The binder, a nanobody, covers a surface made of loops and two short helical stretches on a thioredoxin-like fold domain-containing protein from Methanosarcinales. All structures and outcomes here are computed predictions, and none comes from an experiment.

Target sequence: MKHEIEIFTSGCYLCREAVEIVEKAKCSECTLTEYNLAEKCESEICLAKAKKYGIKAMPTIVVDGRIAIEGKPTVEKVKKVLGM

Starting binder: QVQLVESGGGLVQAGGSLRLSCAASGRIYRFLAMGWFRQAQGKEREFVATIFLITDDTYYTNSVKGRFTISRDDATNTVYLQMNSLKPEDTAIYYCAATRYSESDEPDLAEEYQYWGQGTQVTVSS

Co-folded model of the target and the binder:
Amino acid sequence: MKHEIEIFTSGCYLCREAVEIVEKAKCSECTLTEYNLAEKCESEICLAKAKKYGIKAMPTIVVDGRIAIEGKPTVEKVKKVLGM
Amino acid sequence: QVQLVESGGGLVQAGGSLRLSCAASGRIYRFLAMGWFRQAQGKEREFVATIFLITDDTYYTNSVKGRFTISRDDATNTVYLQMNSLKPEDTAIYYCAATRYSESDEPDLAEEYQYWGQGTQVTVSS
């Protein structure tokens, strides 16, 4: 099952843990893109996406264009939202 | 290291206005949220206002709605609190707070904020 996963982060410890958890839990054919809004994401695309989705929590995991998890995820929660 | 520096506090008569500023320094591009808490003598620190810097959504405690306005400088990590129609009960030390993360969109909890200023005194006389 292929999913497009986007993680919005702020360079925080919880955010780094979230990226690691999603990497471990995701399907092998799923894509994962990190948008770090604190350091690397000054480009208009990351900020535009964050505004479009209405990001108010970090980390936030977006799956197939919809907010799926707000805050630090668990492996079980990631698998559940991915239908695994 | 990130530092938050408040300014603009002082003594004012009831009904008056003050504008507080909070400037962030150090190696950080963007916070998720910045806001203000206050602590009156002998009381616990309480939430005043916050702004989410991605969405520009604002939150206010009920006692300041319509009187206080939180805003930010588009070009810098600076937020402002415009305080109008001040009352003696607004007397407190006002602290700027900021965070790069949150597990919810409810910014009224002090423990959600990673960075704090030293505070600026606001005194409203009758």

Residues are numbered sequentially along each chain, without an antibody numbering scheme. At the start, the binder's CDR1 loop reaches the target's A38 and E39 and its K56 to M58 stretch. CDR2 lies against target residues that include A50, K51 and G54 to K56, while CDR3 meets S10 to L14 and M58. Replacements are always in the binder, and the starting design is the first running best.

## Variant 1

The replacements are I28→L in CDR1, T55→Y in CDR2 and S102→T in CDR3. I28 grazes the target's A38, T55 rests on G54, and S102 shares a backbone hydrogen bond with M58.

Next to the running best, this variant is predicted to bind worse, and it is dropped. It has no reliable placement on the target. Tyrosine may be too bulky beside G54, but any of the three changes could be responsible.

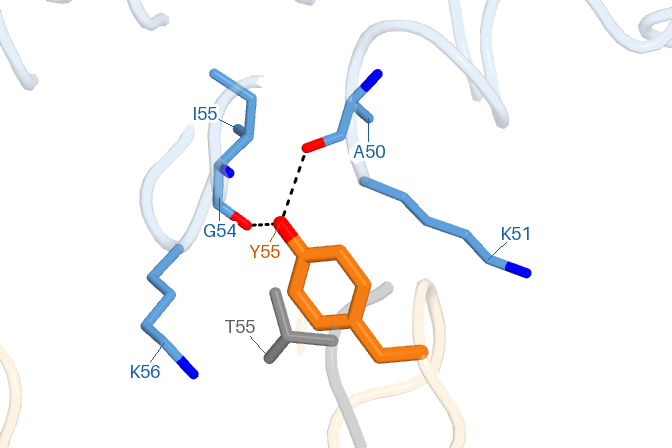
T55→Y beside the target's G54, I55 and K56, with the old side chain in gray, the new one in orange and target residues in blue. Each close-up shows one of several predicted models, with close polar atoms joined by dashes; the text goes by what most predictions agree on, which may be fewer bonds.

## Variant 2

D105→L replaces a CDR3 aspartate that only brushes the target's K56.

The predicted effect on binding is a large improvement, and this becomes the running best. L105 itself holds no steady contact. Elsewhere, the binder's Y29 gains packing on the target's L37 and a hydrogen bond to E44, and R30 pairs its backbone with L37, while a few other contacts fade. The effect seems indirect, perhaps through the shape of CDR3, and the contacts do not settle the cause.

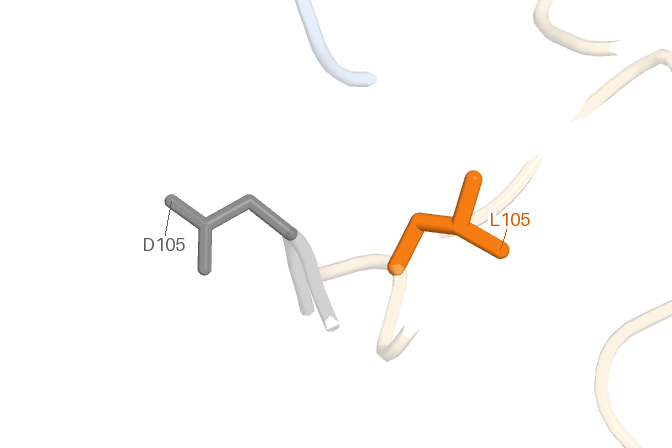
D105→L, with the old binder laid onto the new pose and no target residue near enough to draw.

## Variant 3

This variant combines I54→Q, R100→H and S102→G. In CDR2, I54 packs against the target's L37, A50, K51 and I55. In CDR3, R100 hydrogen-bonds to S10, and S102 to the M58 backbone.

The modelled binder falls far short of the running best and is discarded. No dependable pose emerges. Glutamine plausibly suits the largely nonpolar patch less well than isoleucine, and glycine may loosen CDR3, though these effects cannot be separated.

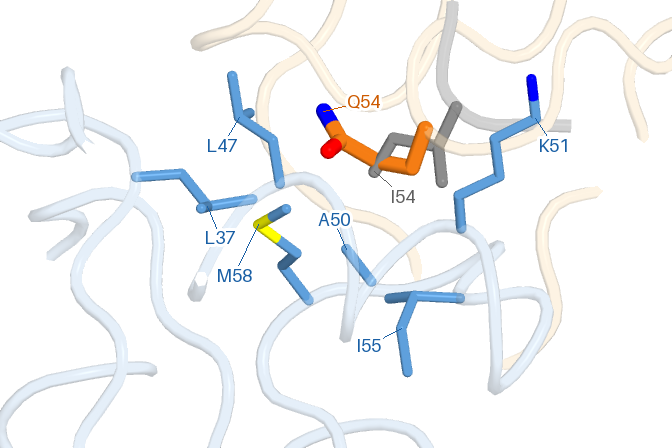
I54→Q among the target's L37, L47, A50, K51, I55 and M58.

## Variant 4

R27→W replaces a CDR1 arginine that makes only glancing contact with the target's A38.

Computed against the running best, binding is about level, so the replacement is not kept. The tryptophan packs on the target's L37, E39, K40, C46 and L47. Meanwhile, the binder's Y29 leaves L37, A38 and E39 and moves to K51. The new packing probably offsets what Y29 gives up.

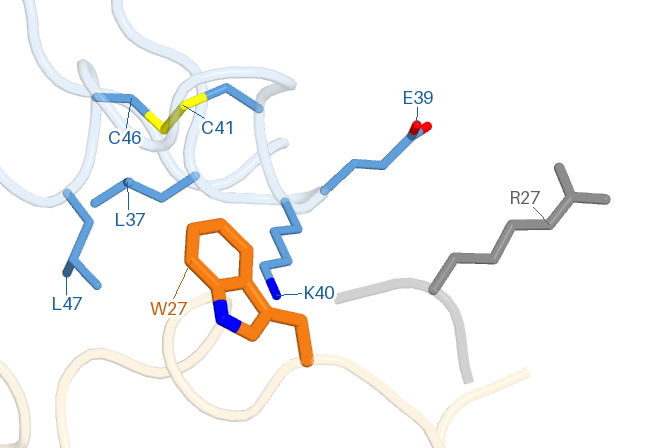
R27→W near the target's L37, E39, K40, C46 and L47, with the old binder laid onto the new pose.

## Variant 5

Here I28→F and Y29→M accompany E103→Q. I28 skims the target's A38, and E103, in CDR3, rests on G71. Y29 packs on L37, E39, K40, E44 and L47, and hydrogen-bonds to E44 and the A38 backbone.

The predicted consequence for complex formation is a large loss, and the variant is set aside. Q103 still touches G71, but neither F28 nor M29 holds a steady contact. Losing the tyrosine is the likeliest cause, since methionine has neither its flat ring nor its hydroxyl.

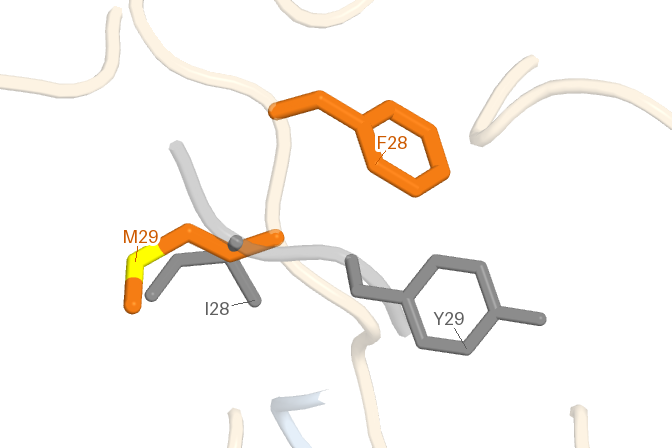
Y29→M and I28→F, with the old binder laid onto the new pose and no target residue within drawing range.

## Variant 6

L32→I in CDR1 comes with T55→D and Y59→D in CDR2. L32 packs on the target's K56 and A57, T55 sits on G54, and Y59 lightly touches K56.

After these replacements, the binder is expected to bind far more loosely, and none is kept. Its pose is uncertain. Although the target's K56 is positive, two extra carboxylates near it may cost more to strip of water than they recover in attraction.

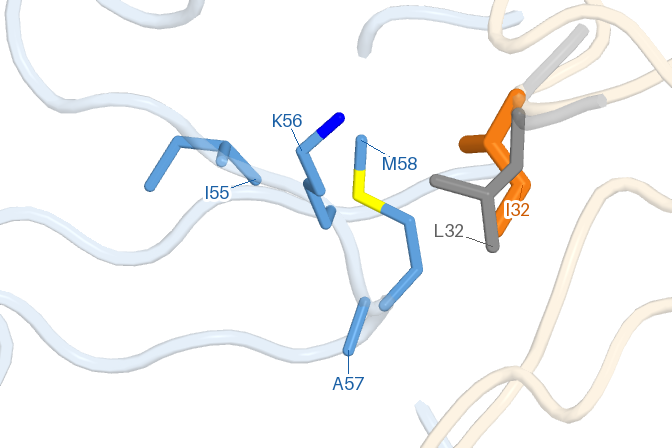
L32→I beside the target's I55, K56, A57 and M58.

## Variant 7

The replacements are T55→S, D57→G and E103→K. T55 contacts the target's G54, D57 in CDR2 forms a salt bridge with K56, and E103 lies on G71.

This variant is predicted to bind far worse than the running best, which stays. The complex has no trustworthy pose. Glycine cannot form the salt bridge, and the new lysine adds positive charge near the target's K72, so unfavorable electrostatics is one possible explanation.

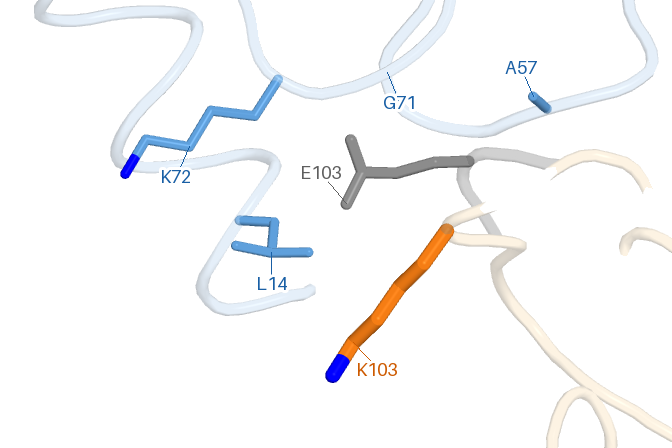
E103→K near the target's L14, A57, G71 and K72.

## Variant 8

L32→I is now joined by D57→E and Y59→R. All three original residues meet the target's K56: L32 packs on it and on A57, D57 forms the salt bridge, and Y59 brushes it.

The computed effect is a large reduction in binding, so the variant is dropped. Again the placement is unreliable. The first two replacements are conservative, which casts suspicion on R59, a positive charge close to the target's lysine.

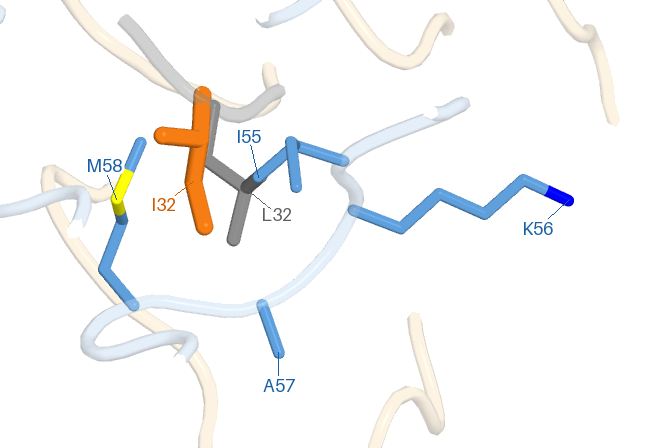
L32→I and the target stretch from I55 to M58.

## Variant 9

S102→N alters the CDR3 residue whose backbone hydrogen-bonds to that of the target's M58.

In the prediction, this binder underperforms the running best and is not kept. N102 loses the bond and only grazes A57 and M58. The binder's E103 shifts from G71 to L14, Y29 loses L37, and framework R72 approaches the like-charged K51. In this setting, asparagine appears to unseat CDR3.

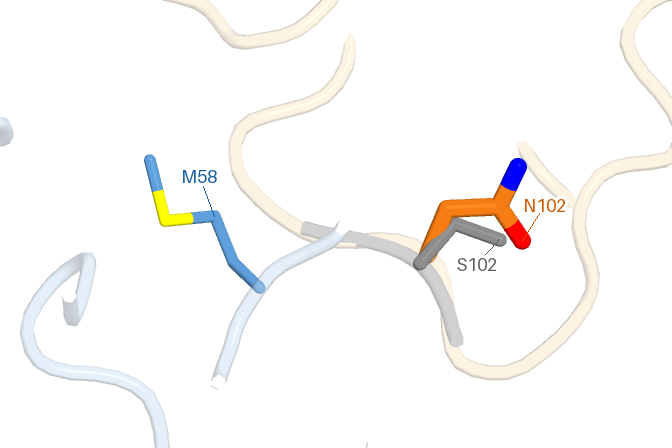
S102→N next to the target's M58.

## Variant 10

This variant combines R27→W, D57→E and R100→N. R27 grazes the target's A38, D57 pairs with K56, and R100 packs on and hydrogen-bonds to S10.

The computed outcome is positive for binding, and all three replacements enter the running best. W27 covers the target's L37, E39, K40, C46 and L47, with Y29 again moving to K51. N100 keeps the backbone bond to S10 and adds packing on C12, while E57 has no steady contact.

Because R27→W alone is neutral, the gain presumably needs at least one of the other changes. The compact asparagine may fit the S10 to C12 loop better than arginine.

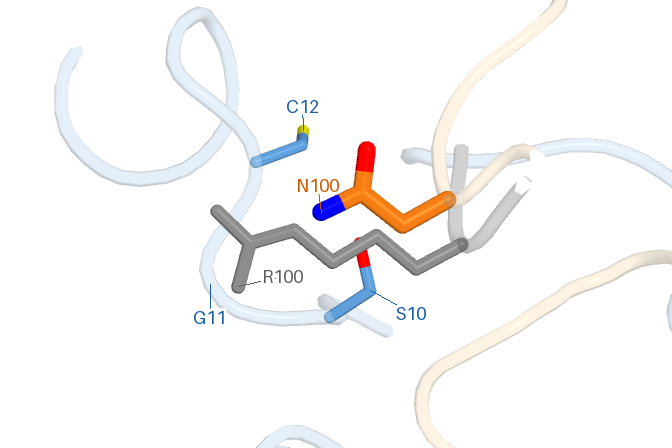
R100→N beside the target's S10, G11 and C12.

## Variant 11

W27→R and N100→R come with E103→S. W27 covers the target patch between L37 and L47, N100 meets S10 and C12, and E103 rests on G71.

The predicted consequence is a large loss of binding, and the running best stands. R27 finds no steady partner, and the binder's Y29 loses L47 and K51. R100 bonds to S10 without packing on C12, and S103 only skims E70 and G71. CDR1 probably suffers from losing both aromatic contacts, though CDR3 may contribute too.

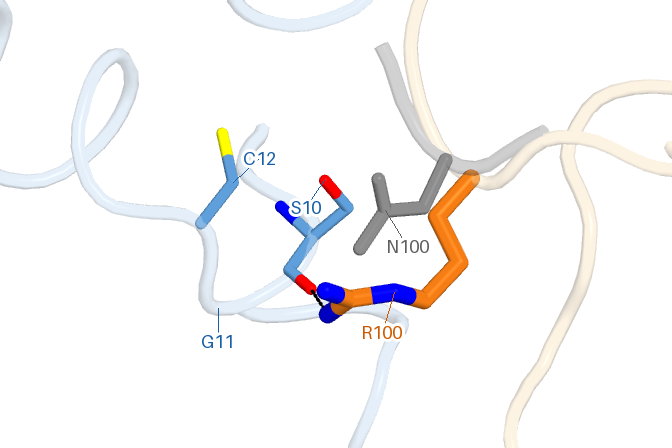
N100→R at the target's loop of S10, G11 and C12.

## Variant 12

L32→I is made alone. The leucine packs on the target's K56, A57 and M58.

The binder is expected to bind much as before, so the running best is unchanged. Isoleucine keeps those contacts and adds I55, while the binder's R30 loses a hydrogen bond to the A38 backbone. Either aliphatic shape seems to fit, which suggests that the other replacements caused the losses in variants 6 and 8.

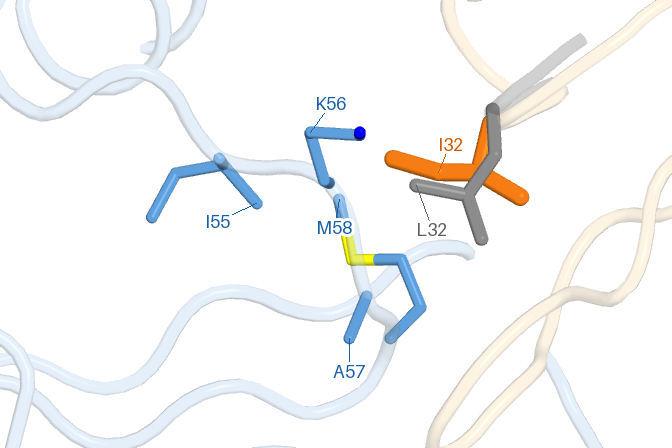
L32→I against the target's I55, K56, A57 and M58.

## Variant 13

The replacements are W27→D, Y29→F and N100→A. W27 packs on the target's L37, E39, K40, C46 and L47, Y29 on L47 and K51, and N100 meets S10 and C12.

Next to the running best, predicted binding is far worse, and the variant is discarded. It settles into no reliable pose. Aspartate would trade a broad nonpolar ring for a negative charge near the target's E39 and E44, a plausible cause that is not tested alone.

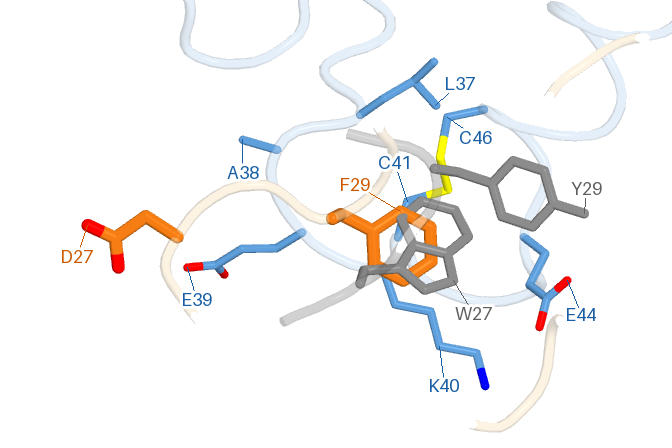
W27→D and Y29→F near the target's L37, E39, K40, E44 and C46, with the variant laid onto the earlier design's pose.

## Variant 14

L32→I, T55→V and S102→N are made together. L32 packs on the target's K56 to M58, T55 on G54, and S102 pairs with the M58 backbone.

The predicted effect is an improvement, making this the running best. I32 adds the target's I55, and V55 reaches K56 as well as G54. N102 keeps the backbone pairing, packs on A57 and hydrogen-bonds to the backbones of K56 and M58. The binder's Y59 also gains a hydrogen bond to K56, though Y101 loses M58.

S102→N alone is unfavorable in variant 9, so its fit seems to depend on its surroundings. Valine, a nonpolar match for threonine's shape, may help seat this region, but no single replacement can take the credit.

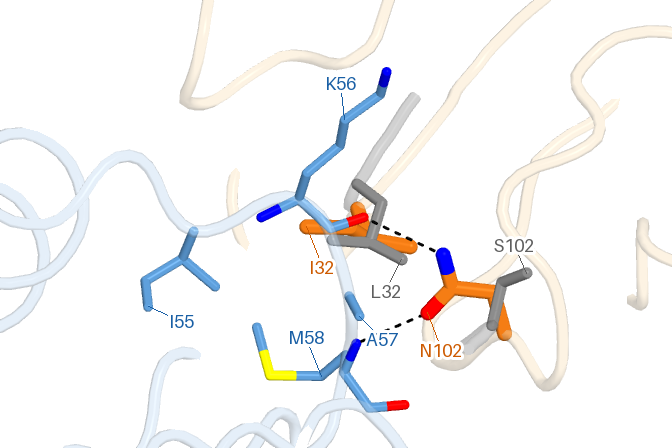
L32→I and S102→N along the target's I55, K56, A57 and M58.

## Variant 15

This variant carries W27→R, Y101→F and N102→S. W27 covers the target patch between L37 and L47. In CDR3, Y101 packs on C12, Y13 and L14, and N102 grips K56 to M58.

The modelled binder performs far below the running best and is dropped. R27 forms a salt bridge with the target's E44 and contacts L37 to K40, but misses C46 and L47. F101 touches only L14, and S102 keeps just the backbone pairing. The salt bridge apparently cannot make up for these combined losses.

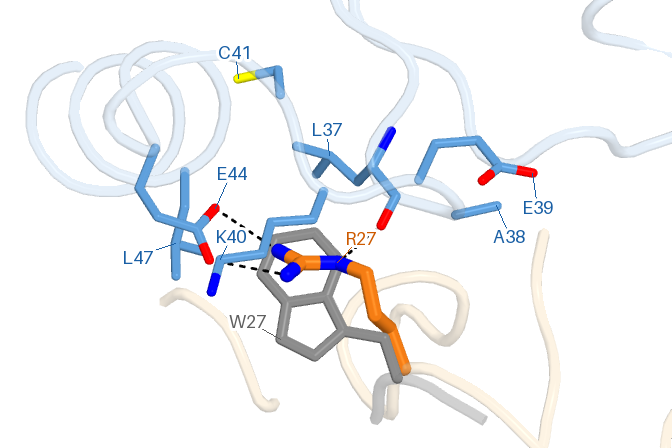
W27→R near the target's L37, A38, E39, K40, E44 and L47.

## Variant 16

W27→R, N100→R and N102→S restore three starting residues. W27 lies on the target's L37 to L47 patch, N100 on S10 and C12, and N102 on K56 to M58.

The computed outcome is strongly negative for binding, and the running best holds. R27 has no steady contact, R100 bonds to S10 and G11 but lacks the C12 packing, and S102 retains only its backbone bond. The binder's Y29, R30 and I32 also lose contacts, suggesting that these positions support one another.

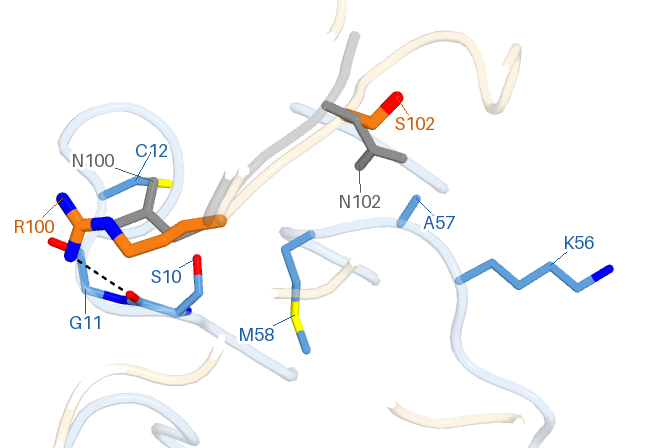
N100→R and N102→S beside the target's S10 to C12 and K56 to M58.

## What the target wants

The best design overall is variant 14, predicted to bind far better than the start, with a confidently modelled interface. It carries R27→W, L32→I, T55→V, D57→E, R100→N, S102→N and D105→L.

Final binder: QVQLVESGGGLVQAGGSLRLSCAASGWIYRFIAMGWFRQAQGKEREFVATIFLIVDETYYTNSVKGRFTISRDDATNTVYLQMNSLKPEDTAIYYCAATNYNESLEPDLAEEYQYWGQGTQVTVSS

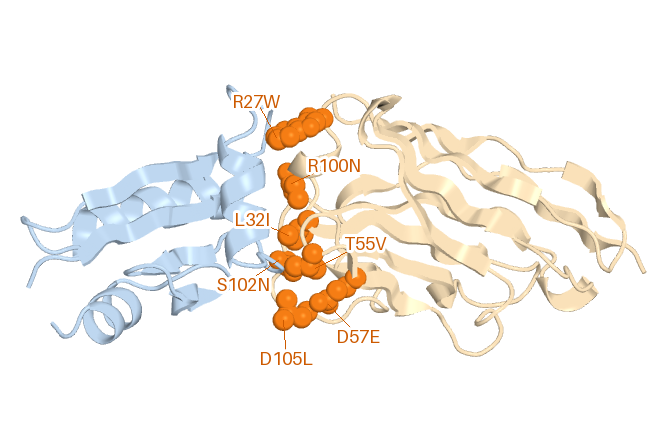
The final complex, with the target in pale blue, the binder in pale orange and side chains that differ from the start as orange spheres.

In CDR1, the predictions favor aromatic side chains: W27 over the target patch from L37 to L47, and Y29 against L47 and K51. Tryptophan is neutral when added alone, yet every variant that later removes it, always with other changes, fares far worse. R30 supplies a backbone bond to L37.

Around the target's A50 to M58, the predictions favor aliphatic residues at binder positions 32, 54 and 55. The target's K56 is a hub: in the final model, F52 and L105 pack on it, E57 forms a salt bridge with it, and Y59 hydrogen-bonds to it.

In CDR3, they favor asparagine at 100 beside the target's S10 and C12, and tyrosine at 101 against C12 to L14. Asparagine at 102 can bond to the backbone of K56 and M58, but helps only in combination, if at all. Leucine in place of aspartate at 105 gives the one large predicted gain from a single replacement.

The predictions argue against losing the rings at 27 and 29, making 54 polar, putting bulk or charge at 55 or charge at 59, and removing the acid at 57. These warnings come from combined replacements, so each is an inference.